The target is phenyloxazoline synthase MbtB from Actinomycetes, possibly a single domain of it.

Target sequence: MDKSPNPTEQDLRETLAPLLGIDPAEIDPDANLVVLGLSSLEIMRLISRWRKSGVPAQFDALVAAPTLNGWIAHFAAVTGAPAVESGTGR

Starting antibody Fv, numbered sequentially along each chain: VH: QVQLVQSGAEVKKPGASVKVSCKGSGYTFTSNAIHWVRQAPGQRLEWIGEINPARGLTKYNQKFKGRVTLTVDISASTAYMELSSLRSEDTAVYYCARVEIRGALGIWGQGTLVTVSS VL: DVVMTQSPLSLPVTPGEPASISCRSSQSLYLVFGFNLVNWYLQKPGQSPQLLIYGASKRFSGVPDRFSGSGSGTDFTLKISRVEAEDVGVYYCMQVYEEPYTFGQGTKVEIK

Here is the predicted structure of the unmutated complex.
């Protein structure tokens, strides 16, 4: 599995920071991005960009876990990247 | 019940400024962006800009660059639009509107007529 | 800027008959998942605009099902299956694909 299409946490921070109006480093990886001000339209624009680059992100999944960590997990799931998670049966 | 209530009509001379208020009620004010749209007599609707009240982030139509300022007072649940250096062609009804879903403006204020005459 | 062009600009209708309003954009408004970033509004005489359709085809809450939207890319249509007297006013399409967001010229629907 080629992992180069998946955004890293740092990639997400750099993409989201201007949309949220805060420094990339200040985004708590478990903070709710929608509560921080990310709109549904902005999420759809990001999905469009990611799908064009080979990451078939799904809107419902992103809004169900609207955090950096939740989005990283979703990208791994939709691209078939290897994931080792103890305690999860997804 | 969700409402946006705007300040009353204004009459201004060319070169003056106007500040229109838009008070939100019935919802958490910081949860939705507010857009400003105007309509000159007999003309189409025209987008002025938007403000995300959570951090005061603004986007402006470049047509108004340098003349419009959007602000919020979160404690008063109120958004403001200030337009400076008024011209007669700025005579219009100014609306605030709340984004509901995917950029759609579902809740509109009643409109504020701003008349600019010499 | 994205130019939105409506036709017709004036649409006299007989109550009970269907009506159709066209909106064309100067570039594609298709985003993802079949969504096109086009919204439709009705402005009744003396009132603020009200949202009818979002995403080109989705009816907003409380909007009667006689209103429907369709289209993709650059061509969009609002249809009213049976026009009622309360449907008179000016209809606007609006794109939210690219800043600055822009409206069509409006289509005035009136009873003949």

All structures and outcomes here come from comparing computed predictions of the interface, and none is measured.

What happens with aspartate in place of VL Val96, a CDR-L3 residue whose backbone hydrogen-bonds to target Arg45?

Result: The variant ranks far worse than its parent, the starting design, and the model cannot place it reliably on the target. An acid near arginine looks attractive, but the existing bond uses the backbone, and the new charge may be partly buried without reaching a partner.

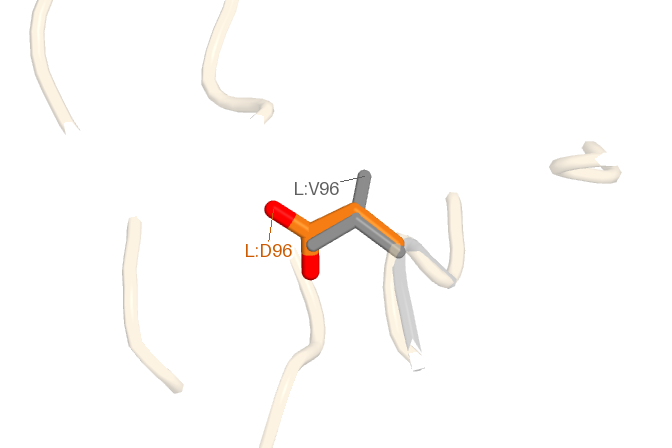
Aspartate in place of VL Val96, overlaid on the parent's pose, with the old side chain gray and the new one orange; target residues, blue in close-ups, are too distant to appear. These views use one predicted model apiece and draw its polar contacts as dashes; the text counts only contacts that most of the models share.

VH Asn52, in CDR-H2, hydrogen-bonds to the backbone of target Gly37. How does lysine fare in its place?

Result: Predicted binding is far stronger, and this variant becomes the parent. Lysine keeps the bond to target Gly37, adds one to the backbone of target Leu19 and forms a salt bridge with target Glu42. VH Arg55 also gains a bond to the backbone of target Leu36. The longer side chain probably delivers its positive charge to a cluster of oxygens that asparagine cannot fully reach.

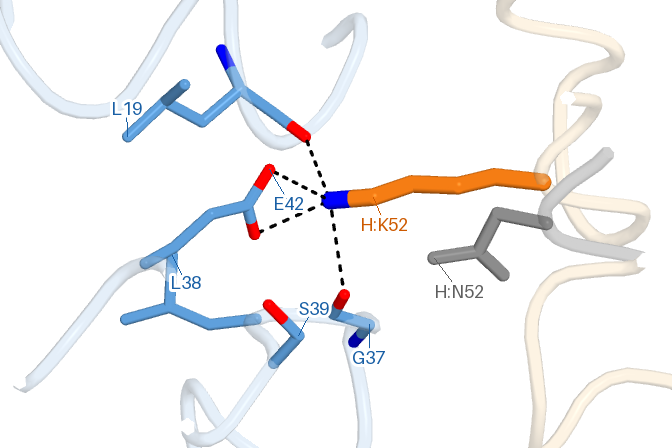
Lysine in place of VH Asn52, with target Leu19, Gly37 and Glu42.

What about glutamine in place of VH Arg102 together with asparagine in place of VL Leu31? The arginine, in CDR-H3, bonds through its backbone to target Ser40. The leucine, in CDR-L1, lies against target Met44, Arg45 and Ser48, and its backbone bonds to that serine.

Result: By the model, this variant is far less likely to bind, and no dependable pose emerges. A polar amide may cover the target helix poorly compared with leucine, but the two replacements cannot be judged separately.

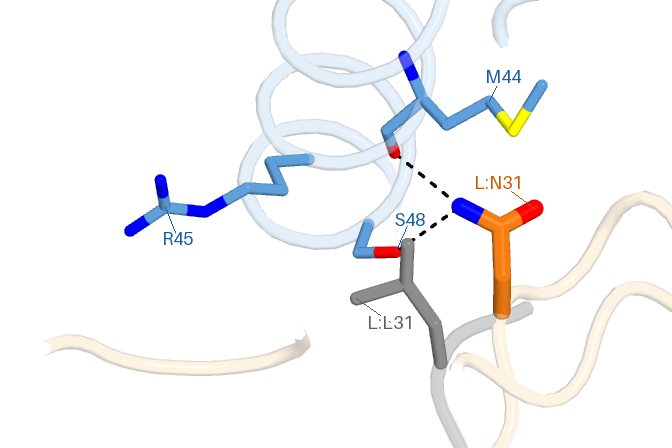
Asparagine in place of VL Leu31, with target Met44, Arg45 and Ser48.

VH Leu57, in CDR-H2, rests on target Leu19 and Gly21, while VL Leu31 covers the helix around target Met44. What follows from tryptophan in place of VH Leu57 and threonine in place of VL Leu31?

Result: The pair ranks far worse, with no trustworthy placement on the target. Tryptophan may be too bulky, threonine may cover too little of the helix, or both.

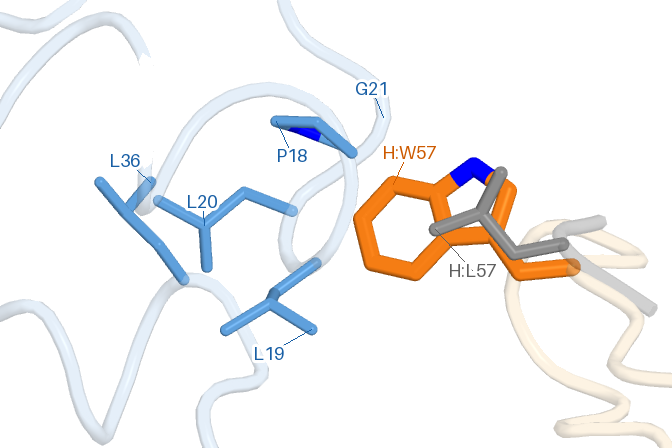
Tryptophan in place of VH Leu57, with target Pro18 through Gly21 and Leu36.

Does aspartate in place of VL Phe33 matter? This CDR-L1 ring contacts target Met44, Ile47 and Arg51.

Result: Predicted binding is about the same, and the parent is kept. Aspartate forms a salt bridge with target Arg51, which VL Val32 now touches too. The charge pair plausibly makes up for the lost nonpolar contact.

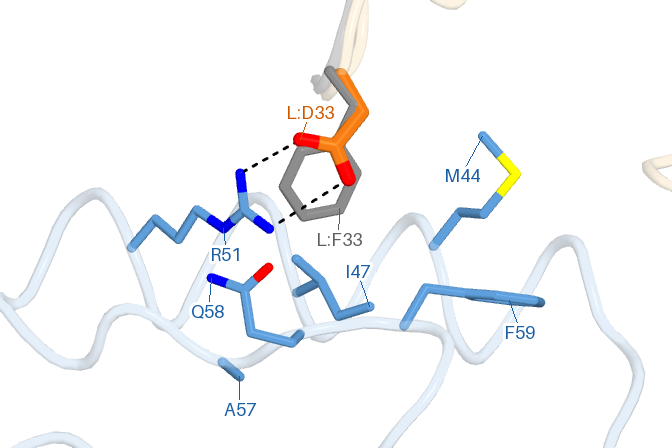
Aspartate in place of VL Phe33, with target Met44, Ile47 and Arg51.

VL Leu37, also in CDR-L1, sits against target Leu41. What does phenylalanine do in its place?

Result: Predicted binding is far weaker, and the model settles on no convincing arrangement. Both side chains are hydrophobic, so shape is the likely problem: a rigid ring may not fit where the two leucines meet.

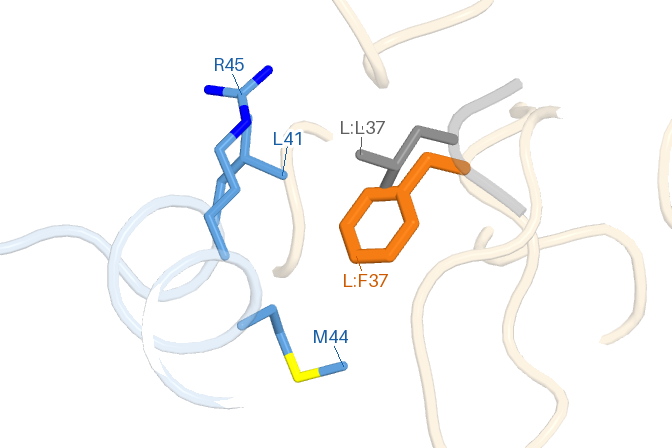
Phenylalanine in place of VL Leu37, with target Leu41, Met44 and Arg45.

VH Ile101, in CDR-H3, only grazes target Ser40. How does the design respond to tyrosine in its place?

Result: It ranks far worse and cannot be positioned with confidence. So faint a contact does not explain the drop. Isoleucine may help shape the loop, or tyrosine may need more room than is available.

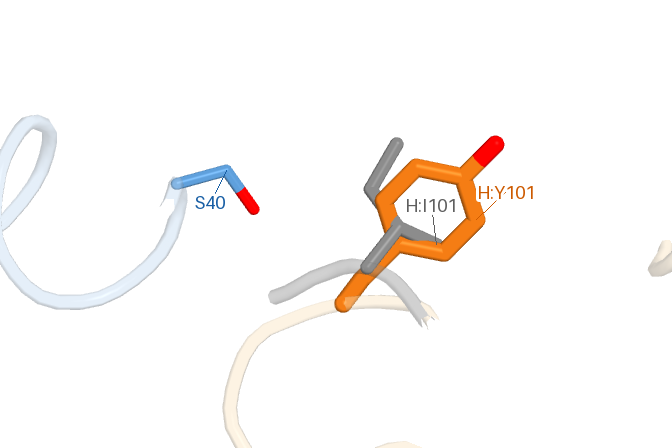
Tyrosine in place of VH Ile101, overlaid on the parent's pose, with target Ser40.

What is the effect of isoleucine in place of VH Leu57, which touches target Leu19 and Gly21?

Result: The ranking hardly moves, so the parent stays. Isoleucine contacts target Leu20 and Gly21, a small shift along the same stretch. An aliphatic side chain of equal size seems to serve about as well.

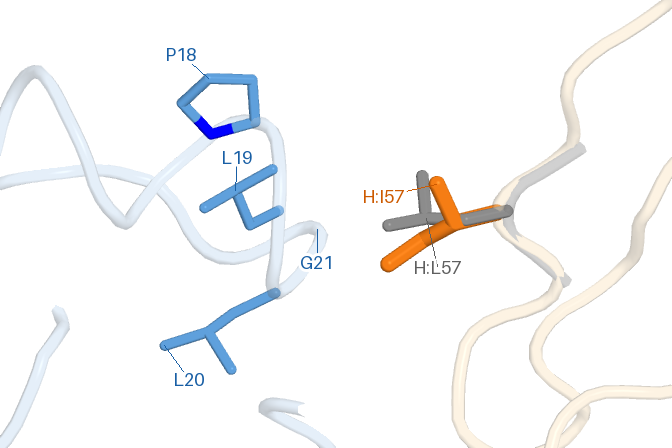
Isoleucine in place of VH Leu57, with target Pro18 through Gly21.

VH Lys52 bonds to the backbones of target Leu19 and Gly37 and pairs with target Glu42. What happens with tyrosine in its place?

Result: The model finds binding far less likely and offers no reliable pose. Tyrosine has length and a hydroxyl, but it lacks a positive charge and cannot donate several hydrogen bonds at once. Those features probably explain why lysine outranks both it and asparagine.

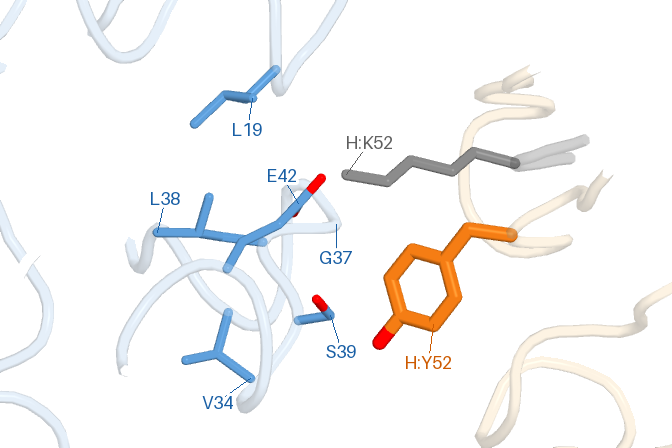
Tyrosine in place of VH Lys52, with target Leu19, Gly37 and Glu42.

How does tyrosine in place of VH Arg55 combine with serine in place of VL Val32? The arginine bonds to the backbones of target Leu20 and Leu36 and leans on target Ile22. The valine touches target Met44 and Ser48.

Result: This variant ranks far worse. Tyrosine lies against target Ile22 and Leu36 without the hydrogen bonds, and serine merely brushes the target's Ser48 and Lys52. VH Lys52 gains packing against target Gly37, as does VL Val96 against target Leu41. However, VL Leu31 loses its backbone bond to target Ser48, and VL Phe33 leaves target Met44. Either replacement could be responsible on this evidence.

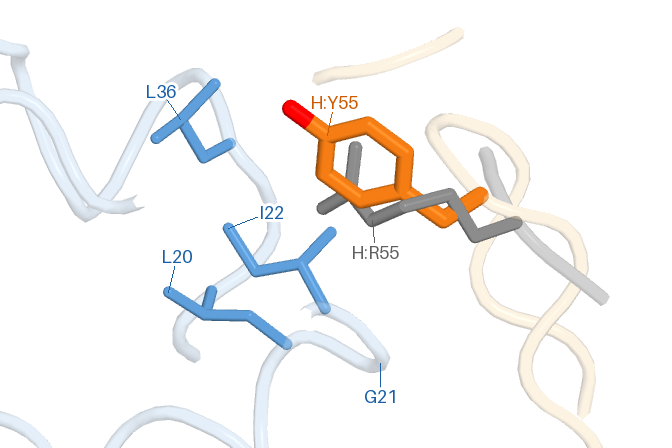
Tyrosine in place of VH Arg55, with target Leu20, Gly21, Ile22 and Leu36.

What comes of valine in place of VH Leu57 and phenylalanine in place of VL Leu31? The first leucine meets target Leu19 and Gly21. The second covers target Met44, Arg45 and Ser48, with a backbone bond to the last.

Result: Predicted binding is far weaker. Valine only skims target Pro18 through Gly21. Phenylalanine keeps the leucine's neighbours but loses the backbone bond, and VL Phe33 loses contact with target Met44. A new salt bridge from VH Lys59 to target Glu42 and a hydrogen bond from VL Tyr101 to target Arg45 apparently cannot offset a poorer fit at one or both sites.

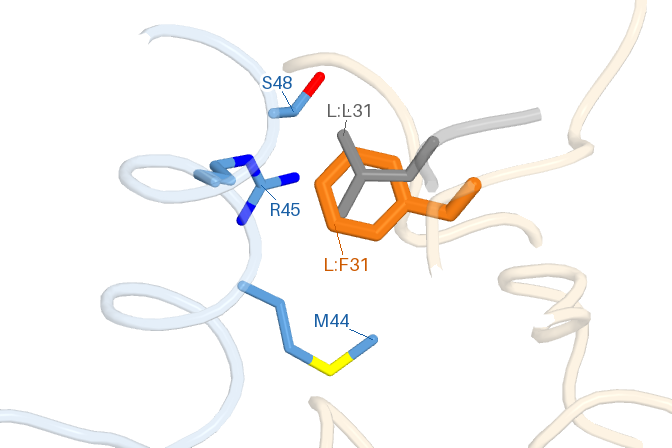
Phenylalanine in place of VL Leu31, with target Met44, Arg45 and Ser48.

VH Arg102 hydrogen-bonds to target Ser40 through its backbone. What does leucine in its place bring?

Result: The variant ranks better and becomes the parent. The backbone bond survives, and leucine adds contact with target Met44. A hydrophobic side chain probably suits the methionine's nonpolar surface better than a charged one does.

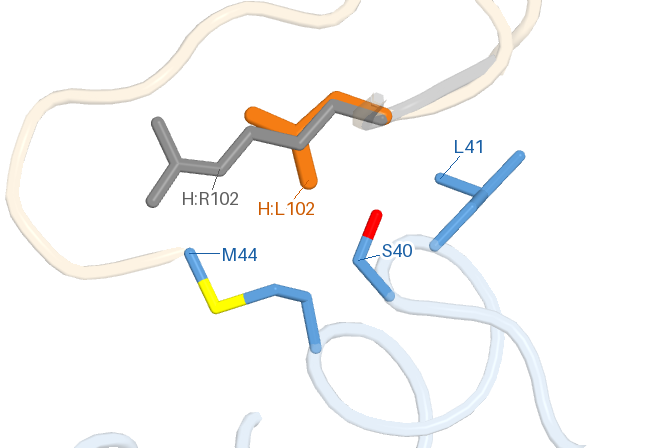
Leucine in place of VH Arg102, with target Ser40, Leu41 and Met44.

VH Ala54, in CDR-H2, has no consistent contact with the target, and VL Phe35, in CDR-L1, touches target Met44. What happens with leucine in place of each?

Result: Predicted binding is stronger, and both replacements pass into the new parent. VH Leu54 reaches target Leu36 and VL Leu35 stays against target Met44, although VL Val32 no longer touches that methionine. The added hydrophobic contact is a plausible reason, but neither replacement is tested alone.

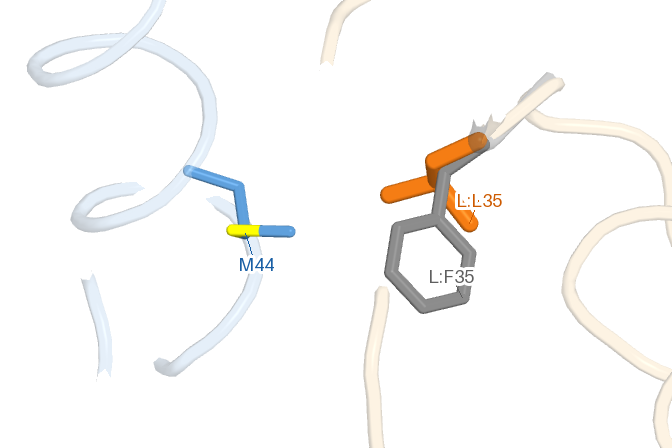
Leucine in place of VL Phe35, with target Met44.

How does phenylalanine in place of VL Leu31 fare by itself? In this parent the leucine still lies across target Met44, Arg45 and Ser48, with its backbone bonded to the serine.

Result: It ranks far worse. The ring touches the same residues, but the backbone bond disappears again, and VL Leu35 loses target Met44. This replacement alone is enough to cause a large drop, probably because its bulk shifts CDR-L1 on the helix.

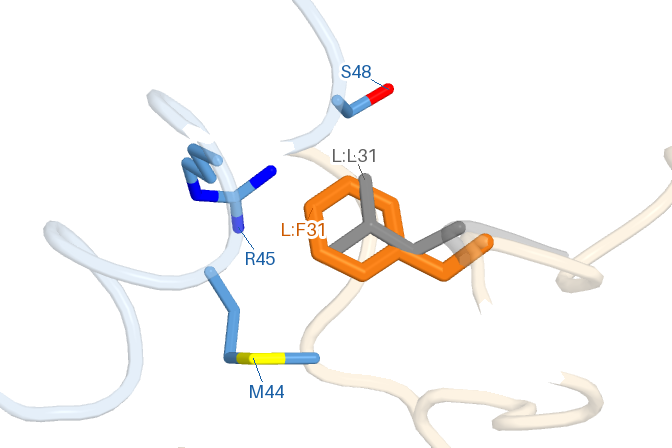
Phenylalanine in place of VL Leu31, beside target Met44, Arg45 and Ser48.

What about tyrosine in place of VH Arg55 with serine in place of VL Tyr101? The arginine touches target Ile22 and bonds to the backbones of target Leu20 and Leu36. VL Tyr101, in CDR-L3, makes only glancing contact with target Leu41 and Arg45.

Result: By the model, binding is about as likely as before, and the parent is retained. VH Tyr55 rests on target Ile22 and Leu36, while VL Ser101 makes no lasting contact. Ring packing may compensate for the arginine's hydrogen bonds. This casts suspicion on serine in place of VL Val32 in the earlier pairing, though the parents differ.

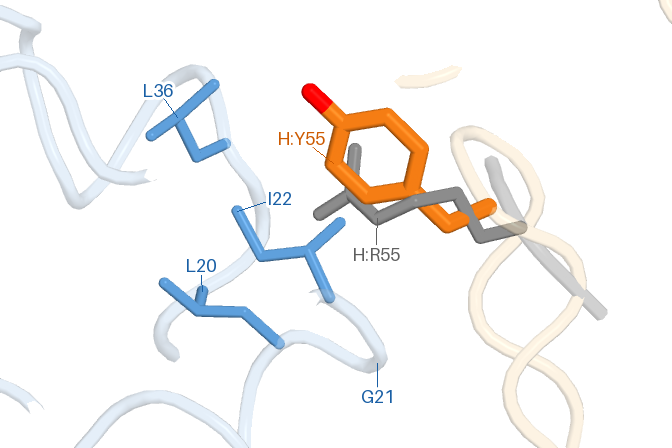
Tyrosine in place of VH Arg55, beside target Leu20, Gly21, Ile22 and Leu36.

VL Phe33 lies against target Met44, Ile47 and Arg51. What changes with serine in its place?

Result: The variant ranks about level with the parent, which stays. Serine hydrogen-bonds to target Arg51, and VL Val32 picks up contact with target Ile47. As with aspartate, a polar link to the arginine seems able to stand in for the ring.

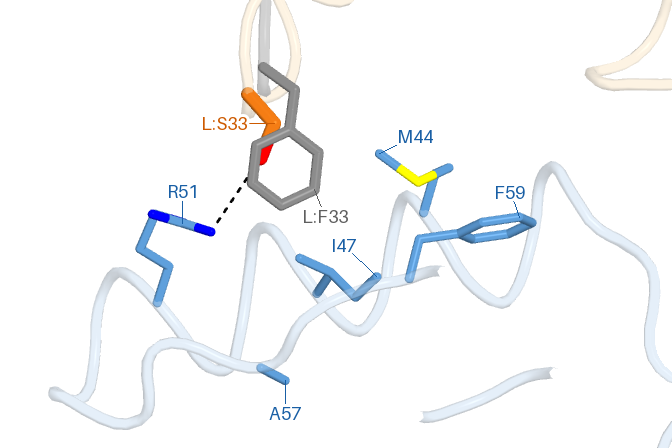
Serine in place of VL Phe33, with target Met44, Ile47 and Arg51.

What follows from phenylalanine in place of VH Leu57 and alanine in place of VL Tyr97? The leucine spans target Leu19, Leu20 and Gly21, and the tyrosine, in CDR-L3, bonds through its backbone to target Arg45.

Result: Predicted binding is far weaker. Phenylalanine contacts target Pro18, Leu19 and Gly21, and alanine preserves the backbone bond, so the contacts do not account for the loss. The new ring may fit poorly, or the tyrosine may have supported its loop.

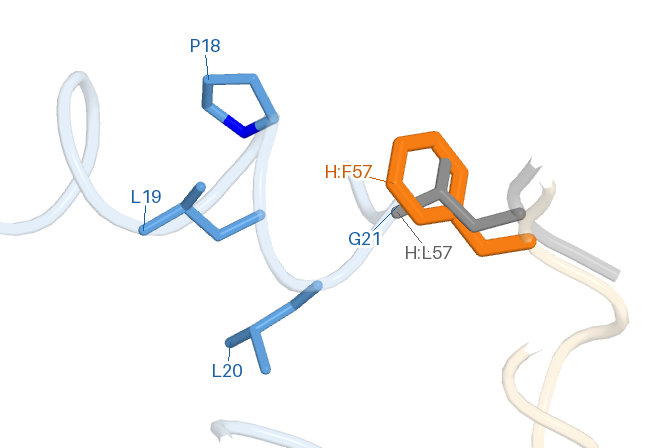
Phenylalanine in place of VH Leu57, with target Pro18 through Gly21.

The best design carries lysine in place of VH Asn52 and leucine in place of each of VH Ala54, VH Arg102 and VL Phe35. It ranks far better than the start, and its interface is predicted with confidence.

Final sequence: VH: QVQLVQSGAEVKKPGASVKVSCKGSGYTFTSNAIHWVRQAPGQRLEWIGEIKPLRGLTKYNQKFKGRVTLTVDISASTAYMELSSLRSEDTAVYYCARVEILGALGIWGQGTLVTVSS VL: DVVMTQSPLSLPVTPGEPASISCRSSQSLYLVFGLNLVNWYLQKPGQSPQLLIYGASKRFSGVPDRFSGSGSGTDFTLKISRVEAEDVGVYYCMQVYEEPYTFGQGTKVEIK

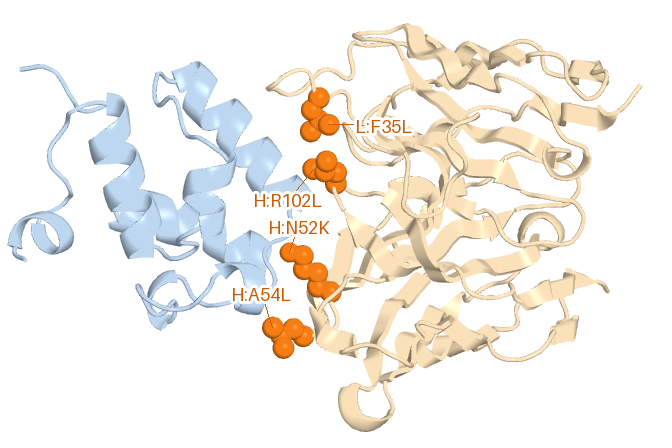
The whole final complex, with the target pale blue, the binder pale orange and the side chains that differ from the start as orange spheres.

The predictions favor a binder that engages two neighbouring parts of this target. At the first, they favor lysine at VH 52, where a long, positively charged side chain reaches target Glu42 and the backbones of target Leu19 and Gly37. Around it, leucine or isoleucine suits VH 57, and VH 55 takes arginine or, apparently, tyrosine. Leucine at VH 54 meets target Leu36 and is favored together with leucine at VL 35.

At the second, the target helix from Ser40 to Arg51, the predictions favor medium-sized aliphatic side chains: leucine at VH 102 and VL 31 against target Met44, leucine at VL 37 against target Leu41, and probably valine at VL 32. The best design also keeps backbone hydrogen bonds from VH 102 to target Ser40, from VL 31 to target Ser48, and from VL 96 and VL 97 to target Arg45. VL 33 is more permissive, accepting phenylalanine or a small polar partner for target Arg51.

The predictions argue against aspartate at VL 96, tyrosine at VH 52 or VH 101, and phenylalanine at VL 31 or VL 37. Polar residues at VL 31 or VL 32, and aromatic rings or valine at VH 57, are also suspect, though they appear only in paired replacements.